Biochemist: The target is an HPt domain-containing protein from Actinomycetes, possibly just one domain of it: MRGQENLPELSLPPTVIAGHLRTCAEELSALLRGDGSAATLSELSEVVTQLVAGQHALSHALAGLAGRMDVRNPALATVSPSEVEVLTEVLQAAACAVSCSAEELSDAEPLFEFTSDSAGPDTRV

The starting binder is a 76-residue minibinder: SKKEILESFKKQLNEVKETVKKHGIKDEPLQQSIDRLDKMIRDAEKKTDPRIAALRIAAIESFLNFVKEYAKRKAQ

Computed backbone of the complex, before any changes:
């Protein structure tokens, strides 16, 4: 059997990627909420920056998910068009809300930077 | 009633639009959310199964409440 001929483009299924996202979020939560290890203000500021970018990416993923649930998709012919529309509207509203959250968090970045400058970026909290 | 609930949503959304205009708020996610709510309300006005109507109303209410609070924070 020739293994080299059957290697498709290596990409993980969306379900696996979503599972990794959940796990990473849980680990970050545990580190920041309950882990006794202190972090520098510089490290926390970078976390905020990454979370802003992460929320924008999540918003785009939700919009993409809504796009797959198009009421005109013939694969959904057995489902009520109204139910599909409600599902897509909920997903699109969620995408908007996550984008708003990202913008709100990004408004906090200058405040975090000011705090870091005032106390020193290597200060541990 | 459905009609009264949707009219209340329209009024609340108009108040958000007034806040945006009055305070000169320039926030793309907020504008996209307002546009989305406009569409959701228009779609909910269509005749439909009562179960579907209830789901649409619940989704509008939840998102509208979020957008109202978000707009307040953007206005200071």
């Amino acid at each position: 059997m020739r293994g080299q001929e059957n290697l498709p483009e290596l990409s993980l299924p969306p379900t696996v990627i979503a599972g990794h996202l959940r796990t990473c979020a849980e680990e970050l939560s545990a580190l920041l909420r309950g882990d006794g290890s202190a972090a520098t203000l510089s490290e926390l500021s970078e976390v905020v920056t990454q979370l802003v970018a992460g929320q924008h990416a999540l918003s785009h993923a939700l919009a993409g998910l809504a796009g797959r649930m198009d009421v005109r998709n013939p694969a959904l012919a057995t489902v009520s068009p109204s139910e599909v529309e409600v599902l897509t509207e909920v997903l699109q509203a969620a995408a908007c809300a996550v984008s708003c959250s990202a913008e709100e968090l990004s408004d906090a970045e200058p405040l975090f930077e000011f705090t870091s400058d005032s106390a020193g970026p290597d200060t541990r909290v | 009633s459905k009609k009264e609930i949707l009219e209340s949503f329209k009024k609340q959304l108009n108040e958000v639009k007034e806040t945006v205009k009055k305070h000169g708020i320039k926030d793309e996610p907020l504008q996209q959310s307002i546009d989305r709510l406009d569409k959701m309300i228009r779609d909910a006005e269509k005749k439909t199964d009562p179960r579907i109507a209830a789901l649409r109303i619940a989704a509008i209410e939840s998102f509208l409440n979020f957008v109202k609070e978000y707009a307040k924070r953007k206005a200071q």

What does the site look like?

Structural biologist: It is a helical surface running from target S82 to D107. Its middle is uncharged, with the small side chains of A93, C96, A97 and C100. Acidic residues flank it, E83, E85 and E89 at one end and E103, E104 and D107 at the other. The binder faces it mainly with helices 2 and 3. All structures and binding effects here are computed rather than measured. Each design makes one swap in the parent sequence, meaning the best design so far.

Biochemist: Binder K47 sits in a loop and has no steady contact with the target. What verdict would you give K47E?

Structural biologist: Favourable; predicted binding goes up, and E47 enters the parent sequence. The glutamate only grazes target S82, so the contacts don't really explain the gain. Losing the lysine may matter more than what replaces it.

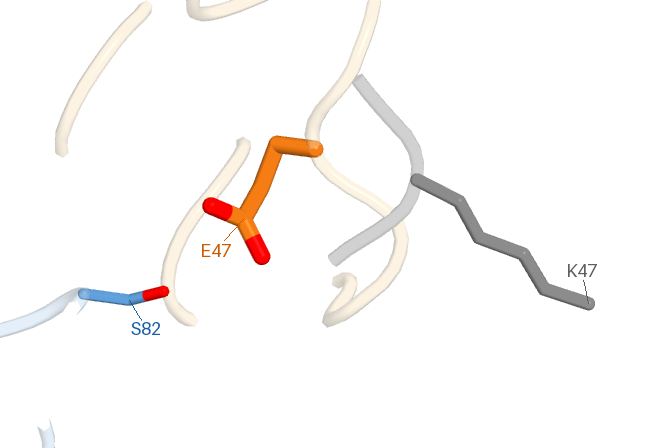
Binder swap K47E beside target S82, with the old side chain in gray, the new one in orange and the target in blue. Throughout, dashed lines are the polar contacts of just the one model drawn; the text goes by what most predictions agree on, which may be fewer bonds.

Biochemist: Binder F63, in helix 3, rests against target A93 and C96. What is the net effect of F63L?

Structural biologist: A large net loss in predicted binding, so F63 stays. The variant can't be placed reliably on the target. I would infer that leucine is too small to cover those short target side chains as the ring does.

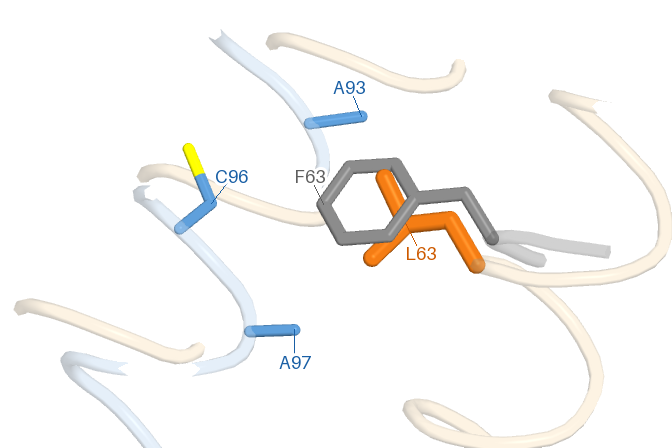
Binder swap F63L with target A93, C96 and A97.

Biochemist: Further along helix 3, binder Y70 lies against target C100. In what direction, if any, would Y70V move binding?

Structural biologist: Downward, in the prediction, and the parent sequence keeps Y70. The bound arrangement is uncertain, leaving no new contacts to describe. Valine probably lacks the reach of tyrosine, and its beta-branched shape also suits a helix less well.

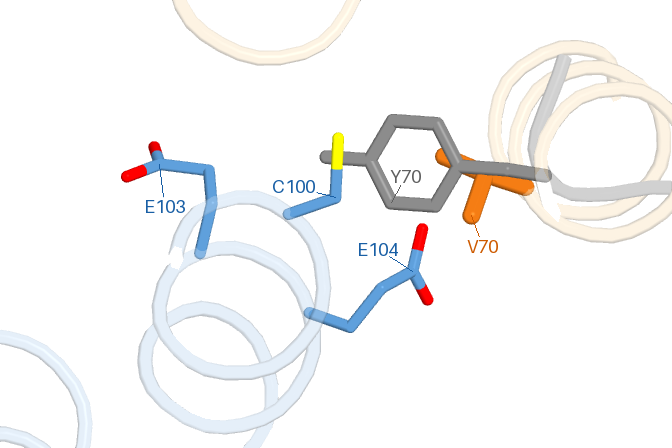
Binder swap Y70V with target C100, E103 and E104.

Biochemist: Between those two, binder F66 covers target A97 and C100. Explain how F66L changes binding.

Structural biologist: It erodes predicted binding, so the swap is dropped. Again no dependable picture of the complex emerges. Since leucine is also hydrophobic, the loss suggests that the ring's size or flat shape matters.

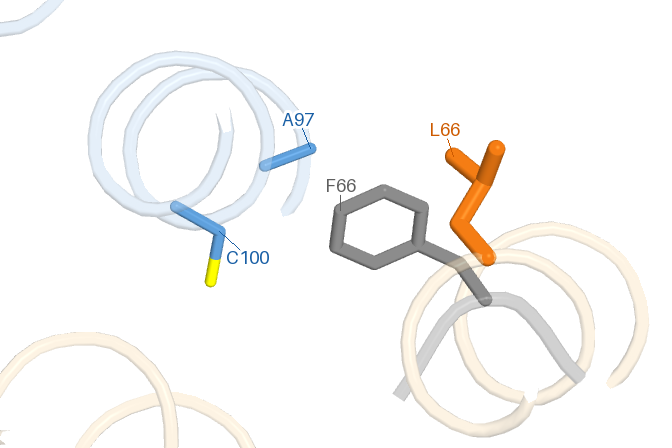
Binder swap F66L with target A97 and C100.

Biochemist: Binder D27, in a loop, puts its negative charge near that of target E103. Tell me what D27R does to affinity.

Structural biologist: It leaves predicted affinity about unchanged, and the swap isn't carried forward. The arginine leans on target E103 and forms a salt bridge with D107. Binder P29 also gains contact with E103, while binder R73 stops packing against target E104. That loss, or the cost of ordering a long side chain, may offset the better charge match.

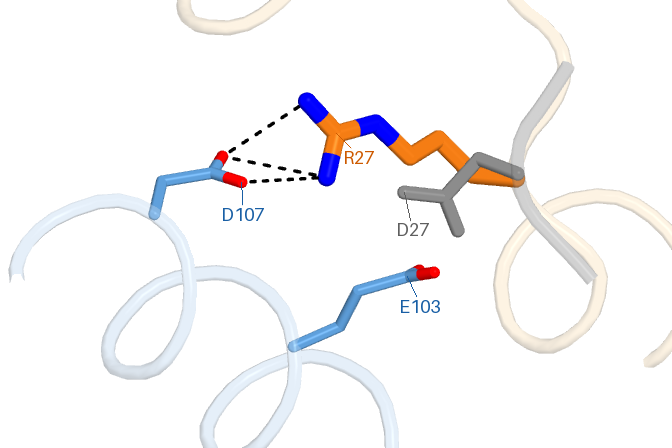
Binder swap D27R with target E103 and D107.

Biochemist: Back to binder F66, over target A97 and C100. Is the F66E variant a weaker or stronger partner?

Structural biologist: Weaker, it appears from the prediction, so F66 remains. The glutamate just brushes A97 and no longer covers C100. A carboxylate is probably a poor match for this nonpolar patch, and like leucine it lacks the ring's broad surface.

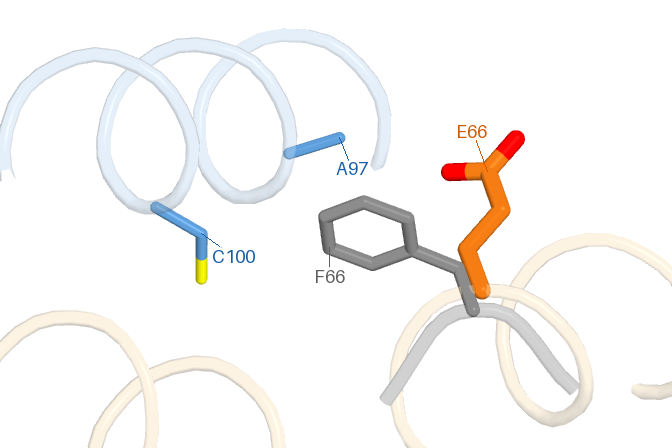
Binder swap F66E with target A97 and C100.

Biochemist: Near the end of helix 3, binder K74 makes a salt bridge with target D107. What is your verdict on K74R?

Structural biologist: Favourable; computed binding goes up, and R74 joins the parent sequence. It bridges to both target E103 and D107, although binder R73 loses its packing against target E104. The charge is unchanged, so the likely advantage is arginine's broad guanidinium group, which can engage neighbouring carboxylates together.

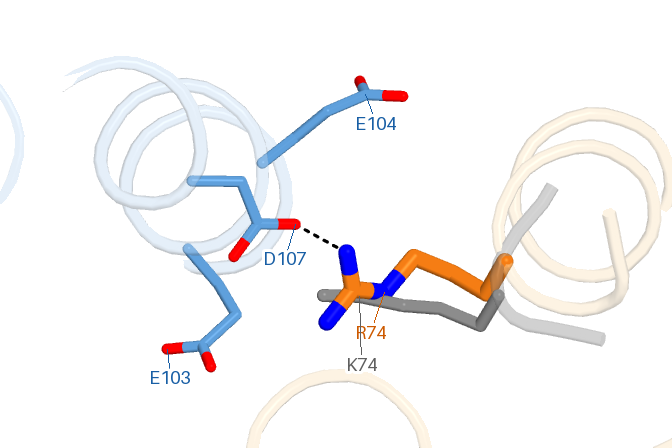
Binder swap K74R with target E103, E104 and D107.

Biochemist: Binder S33, in helix 2, lightly touches target C96 and C100. What is the net effect of S33A?

Structural biologist: Essentially no net effect is predicted, and S33 stays. The alanine has no steady target contact, while binder R36 picks up packing against target A93 and binder R73 regains it against E104. The serine hydroxyl seems to contribute little.

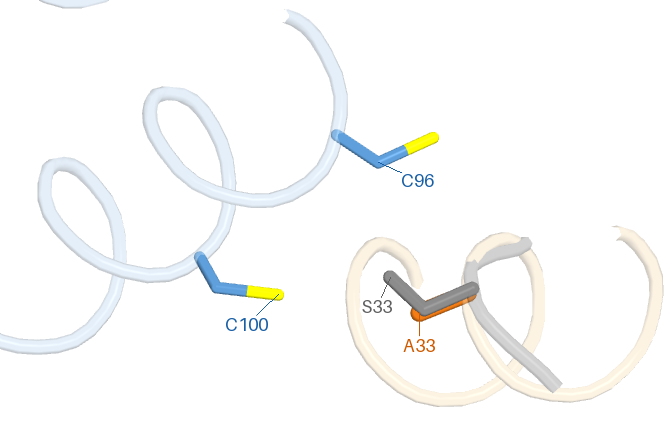
Binder swap S33A with target C96 and C100.

Biochemist: Binder loop residue E47 only skims target S82. Which way, if any, would E47S move binding?

Structural biologist: Neither way; predicted binding stays about where it is, and the parent sequence keeps E47. Serine makes no lasting contact with the target yet does about as well. That fits the idea that the earlier gain comes from removing lysine, though the contacts don't say why.

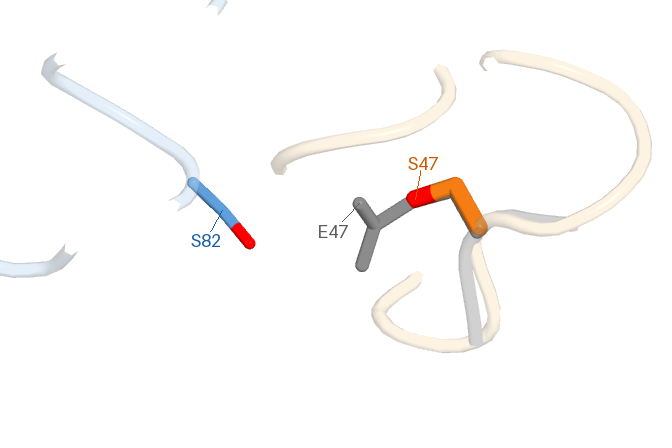
Binder swap E47S with target S82.

Biochemist: Binder D27 still sits close to the like charge of target E103. Explain briefly how D27S changes binding.

Structural biologist: It boosts modelled binding, and S27 is carried forward. The serine hydrogen-bonds to E103, and other binder residues gather around that glutamate: P29 and R74 pack against it, and Y70 gains a hydrogen bond to it. Arginine also removes the repulsion, without a gain, so the benefit probably depends on a small donor that leaves room for its neighbours. The comparison is imperfect, because the D27R design still has K74.

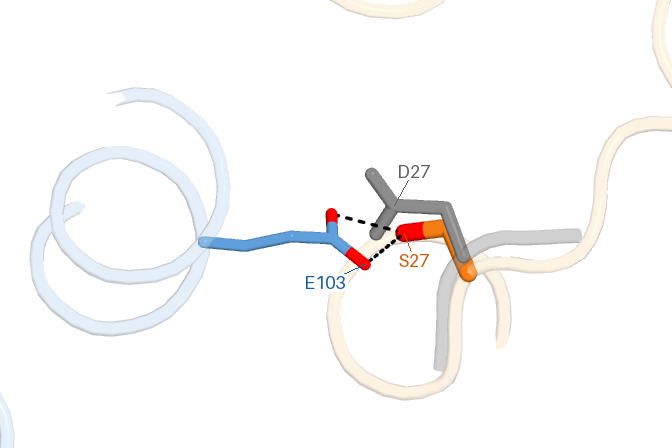
Binder swap D27S with target E103.

Biochemist: Binder M40, in helix 2, lies along target E89. Tell me what M40R does to affinity.

Structural biologist: It lowers predicted affinity sharply, so M40 stays. The arginine still lies against E89 but forms no salt bridge. The contacts alone don't account for so large a drop. Possibly the position is partly buried, where methionine is comfortable and an unpaired charge is costly.

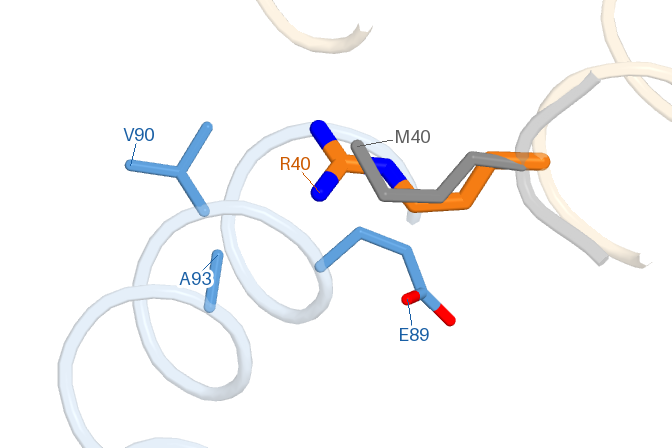
Binder swap M40R with target E89, V90 and A93.

Biochemist: Binder P29, early in helix 2, nestles against target S99, C100 and E103. Does P29L make a weaker or stronger partner?

Structural biologist: Much weaker, by the prediction, and P29 is retained. Leucine touches the same residues, but the surrounding network suffers. Binder S27 loses its hydrogen bond to target E103, binder Y70 loses one to the backbone of target C100, and binder R74 no longer packs against E103. Compact, rigid proline probably lets those neighbours approach closely.

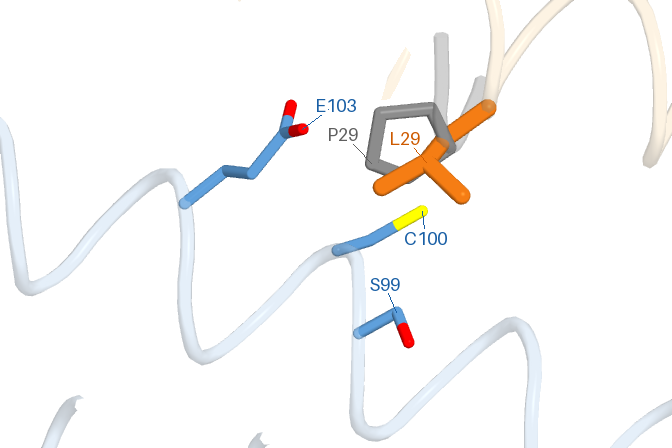
Binder swap P29L with target S99, C100 and E103.

Biochemist: In the loop, binder S27 now hydrogen-bonds to target E103. What verdict would you give S27Q?

Structural biologist: Very unfavourable; predicted binding falls a long way, and S27 stays. Glutamine touches E103 without the hydrogen bond, and E103 also loses its hydrogen bond from binder Y70 and its packing with binder R74. Being neutral and polar is apparently not enough, and the side chain likely has to be short too.

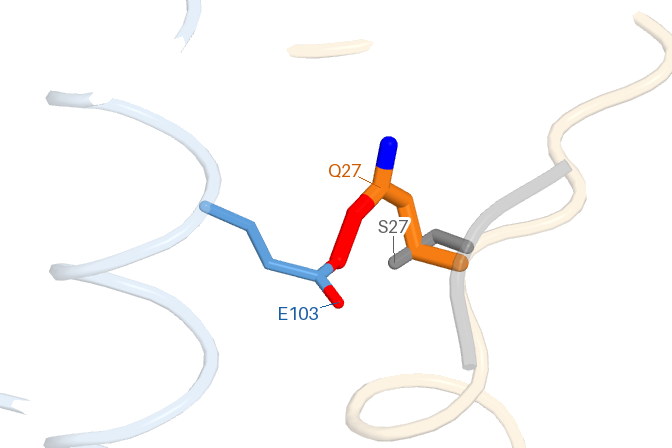
Binder swap S27Q with target E103.

Biochemist: Binder I52, early in helix 3, presses against target S82 and E83. What is the net effect of I52R?

Structural biologist: A large net loss in computed binding, so the parent sequence keeps I52. Arginine contacts the same residues and gains no salt bridge, which leaves the cause uncertain. A compact hydrophobic group may fit here better than a long charged one, especially with binder R51 and R56 already close by.

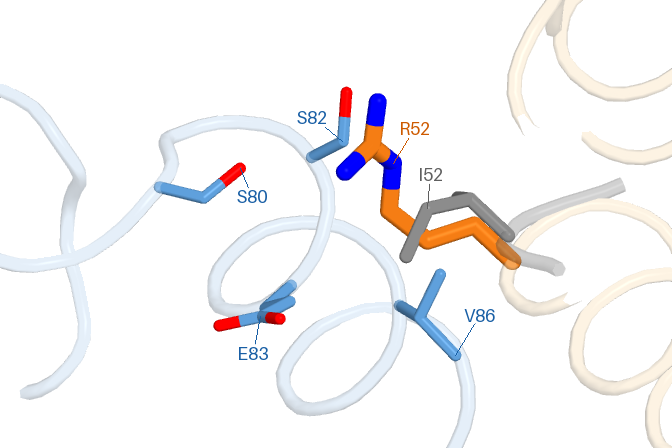
Binder swap I52R with target S80, S82, E83 and V86.

Biochemist: Binder D43, in helix 2, sits near target E85 and E89, which share its charge. In what direction, if any, would D43N move binding?

Structural biologist: Upward, in the prediction, and N43 enters the parent sequence. It hydrogen-bonds to both E85 and E89. The amide is nearly the same size as the carboxylate, so it probably turns repulsion into attraction with little rearrangement.

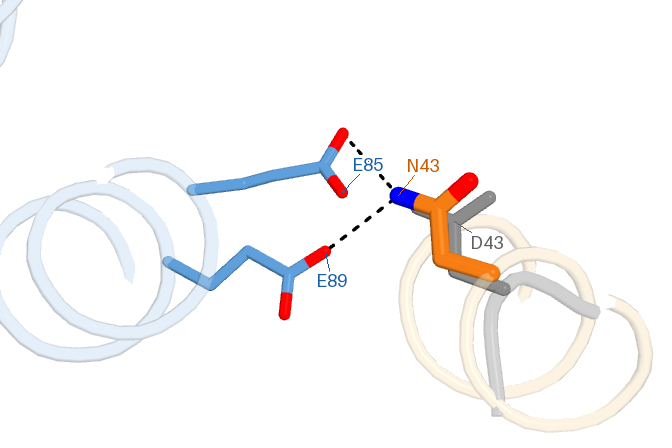
Binder swap D43N with target E85 and E89.

Biochemist: Binder F63 still rests on target A93 and C96. Explain how F63Y changes binding.

Structural biologist: It erodes predicted binding, and F63 stays. Tyrosine keeps the contact with A93 but loses C96. The added hydroxyl may shift the ring or be awkward to bury against this nonpolar surface.

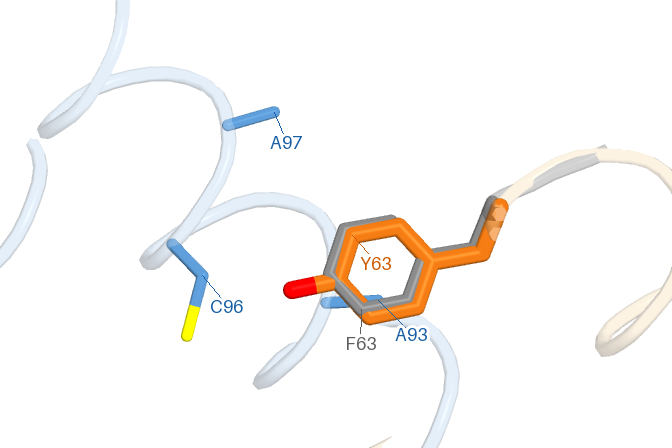
Binder swap F63Y with target A93, C96 and A97.

Biochemist: Which design comes out best overall?

Structural biologist: The one carrying D27S, D43N, K47E and K74R. It is predicted to bind far better than the start, with a confidently modelled interface in which binder E47 now hydrogen-bonds to target S82. Its sequence is: SKKEILESFKKQLNEVKETVKKHGIKSEPLQQSIDRLDKMIRNAEKETDPRIAALRIAAIESFLNFVKEYAKRRAQ

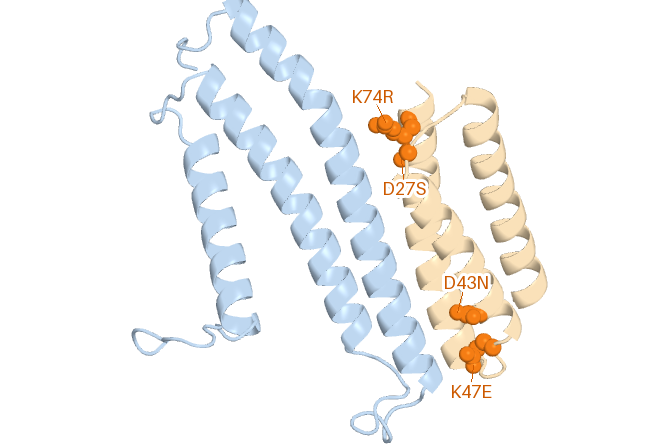
The whole final complex, with the target in pale blue, the binder in pale orange and the side chains that differ from the start as orange spheres.

Biochemist: So what does this target want from a binder?

Structural biologist: The predictions favour aromatic rings over its uncharged middle, with phenylalanine at binder positions 63 and 66 and tyrosine at 70. Around target E103 and D107, they favour a small hydrogen-bond donor at binder position 27, proline at 29 and arginine at 74. At the other acidic end, they favour a neutral amide at 43 and hydrophobic side chains at 40 and 52. Binder R36, R51, R56 and R73 add hydrogen bonding or salt bridges, though no swap tests them. Position 33 accepts serine or alanine, and 47 accepts glutamate or serine.

The predictions argue against aspartate facing the target's glutamates, lysine at 47, bulkier residues at 27 or 29, replacing the central rings with smaller side chains, and adding a hydroxyl to F63. They also discourage adding arginine merely because the target is acidic: it helps at 74, where it pairs with carboxylates, and is heavily penalised at 40 and 52, where it replaces a hydrophobic side chain and gains no salt bridge.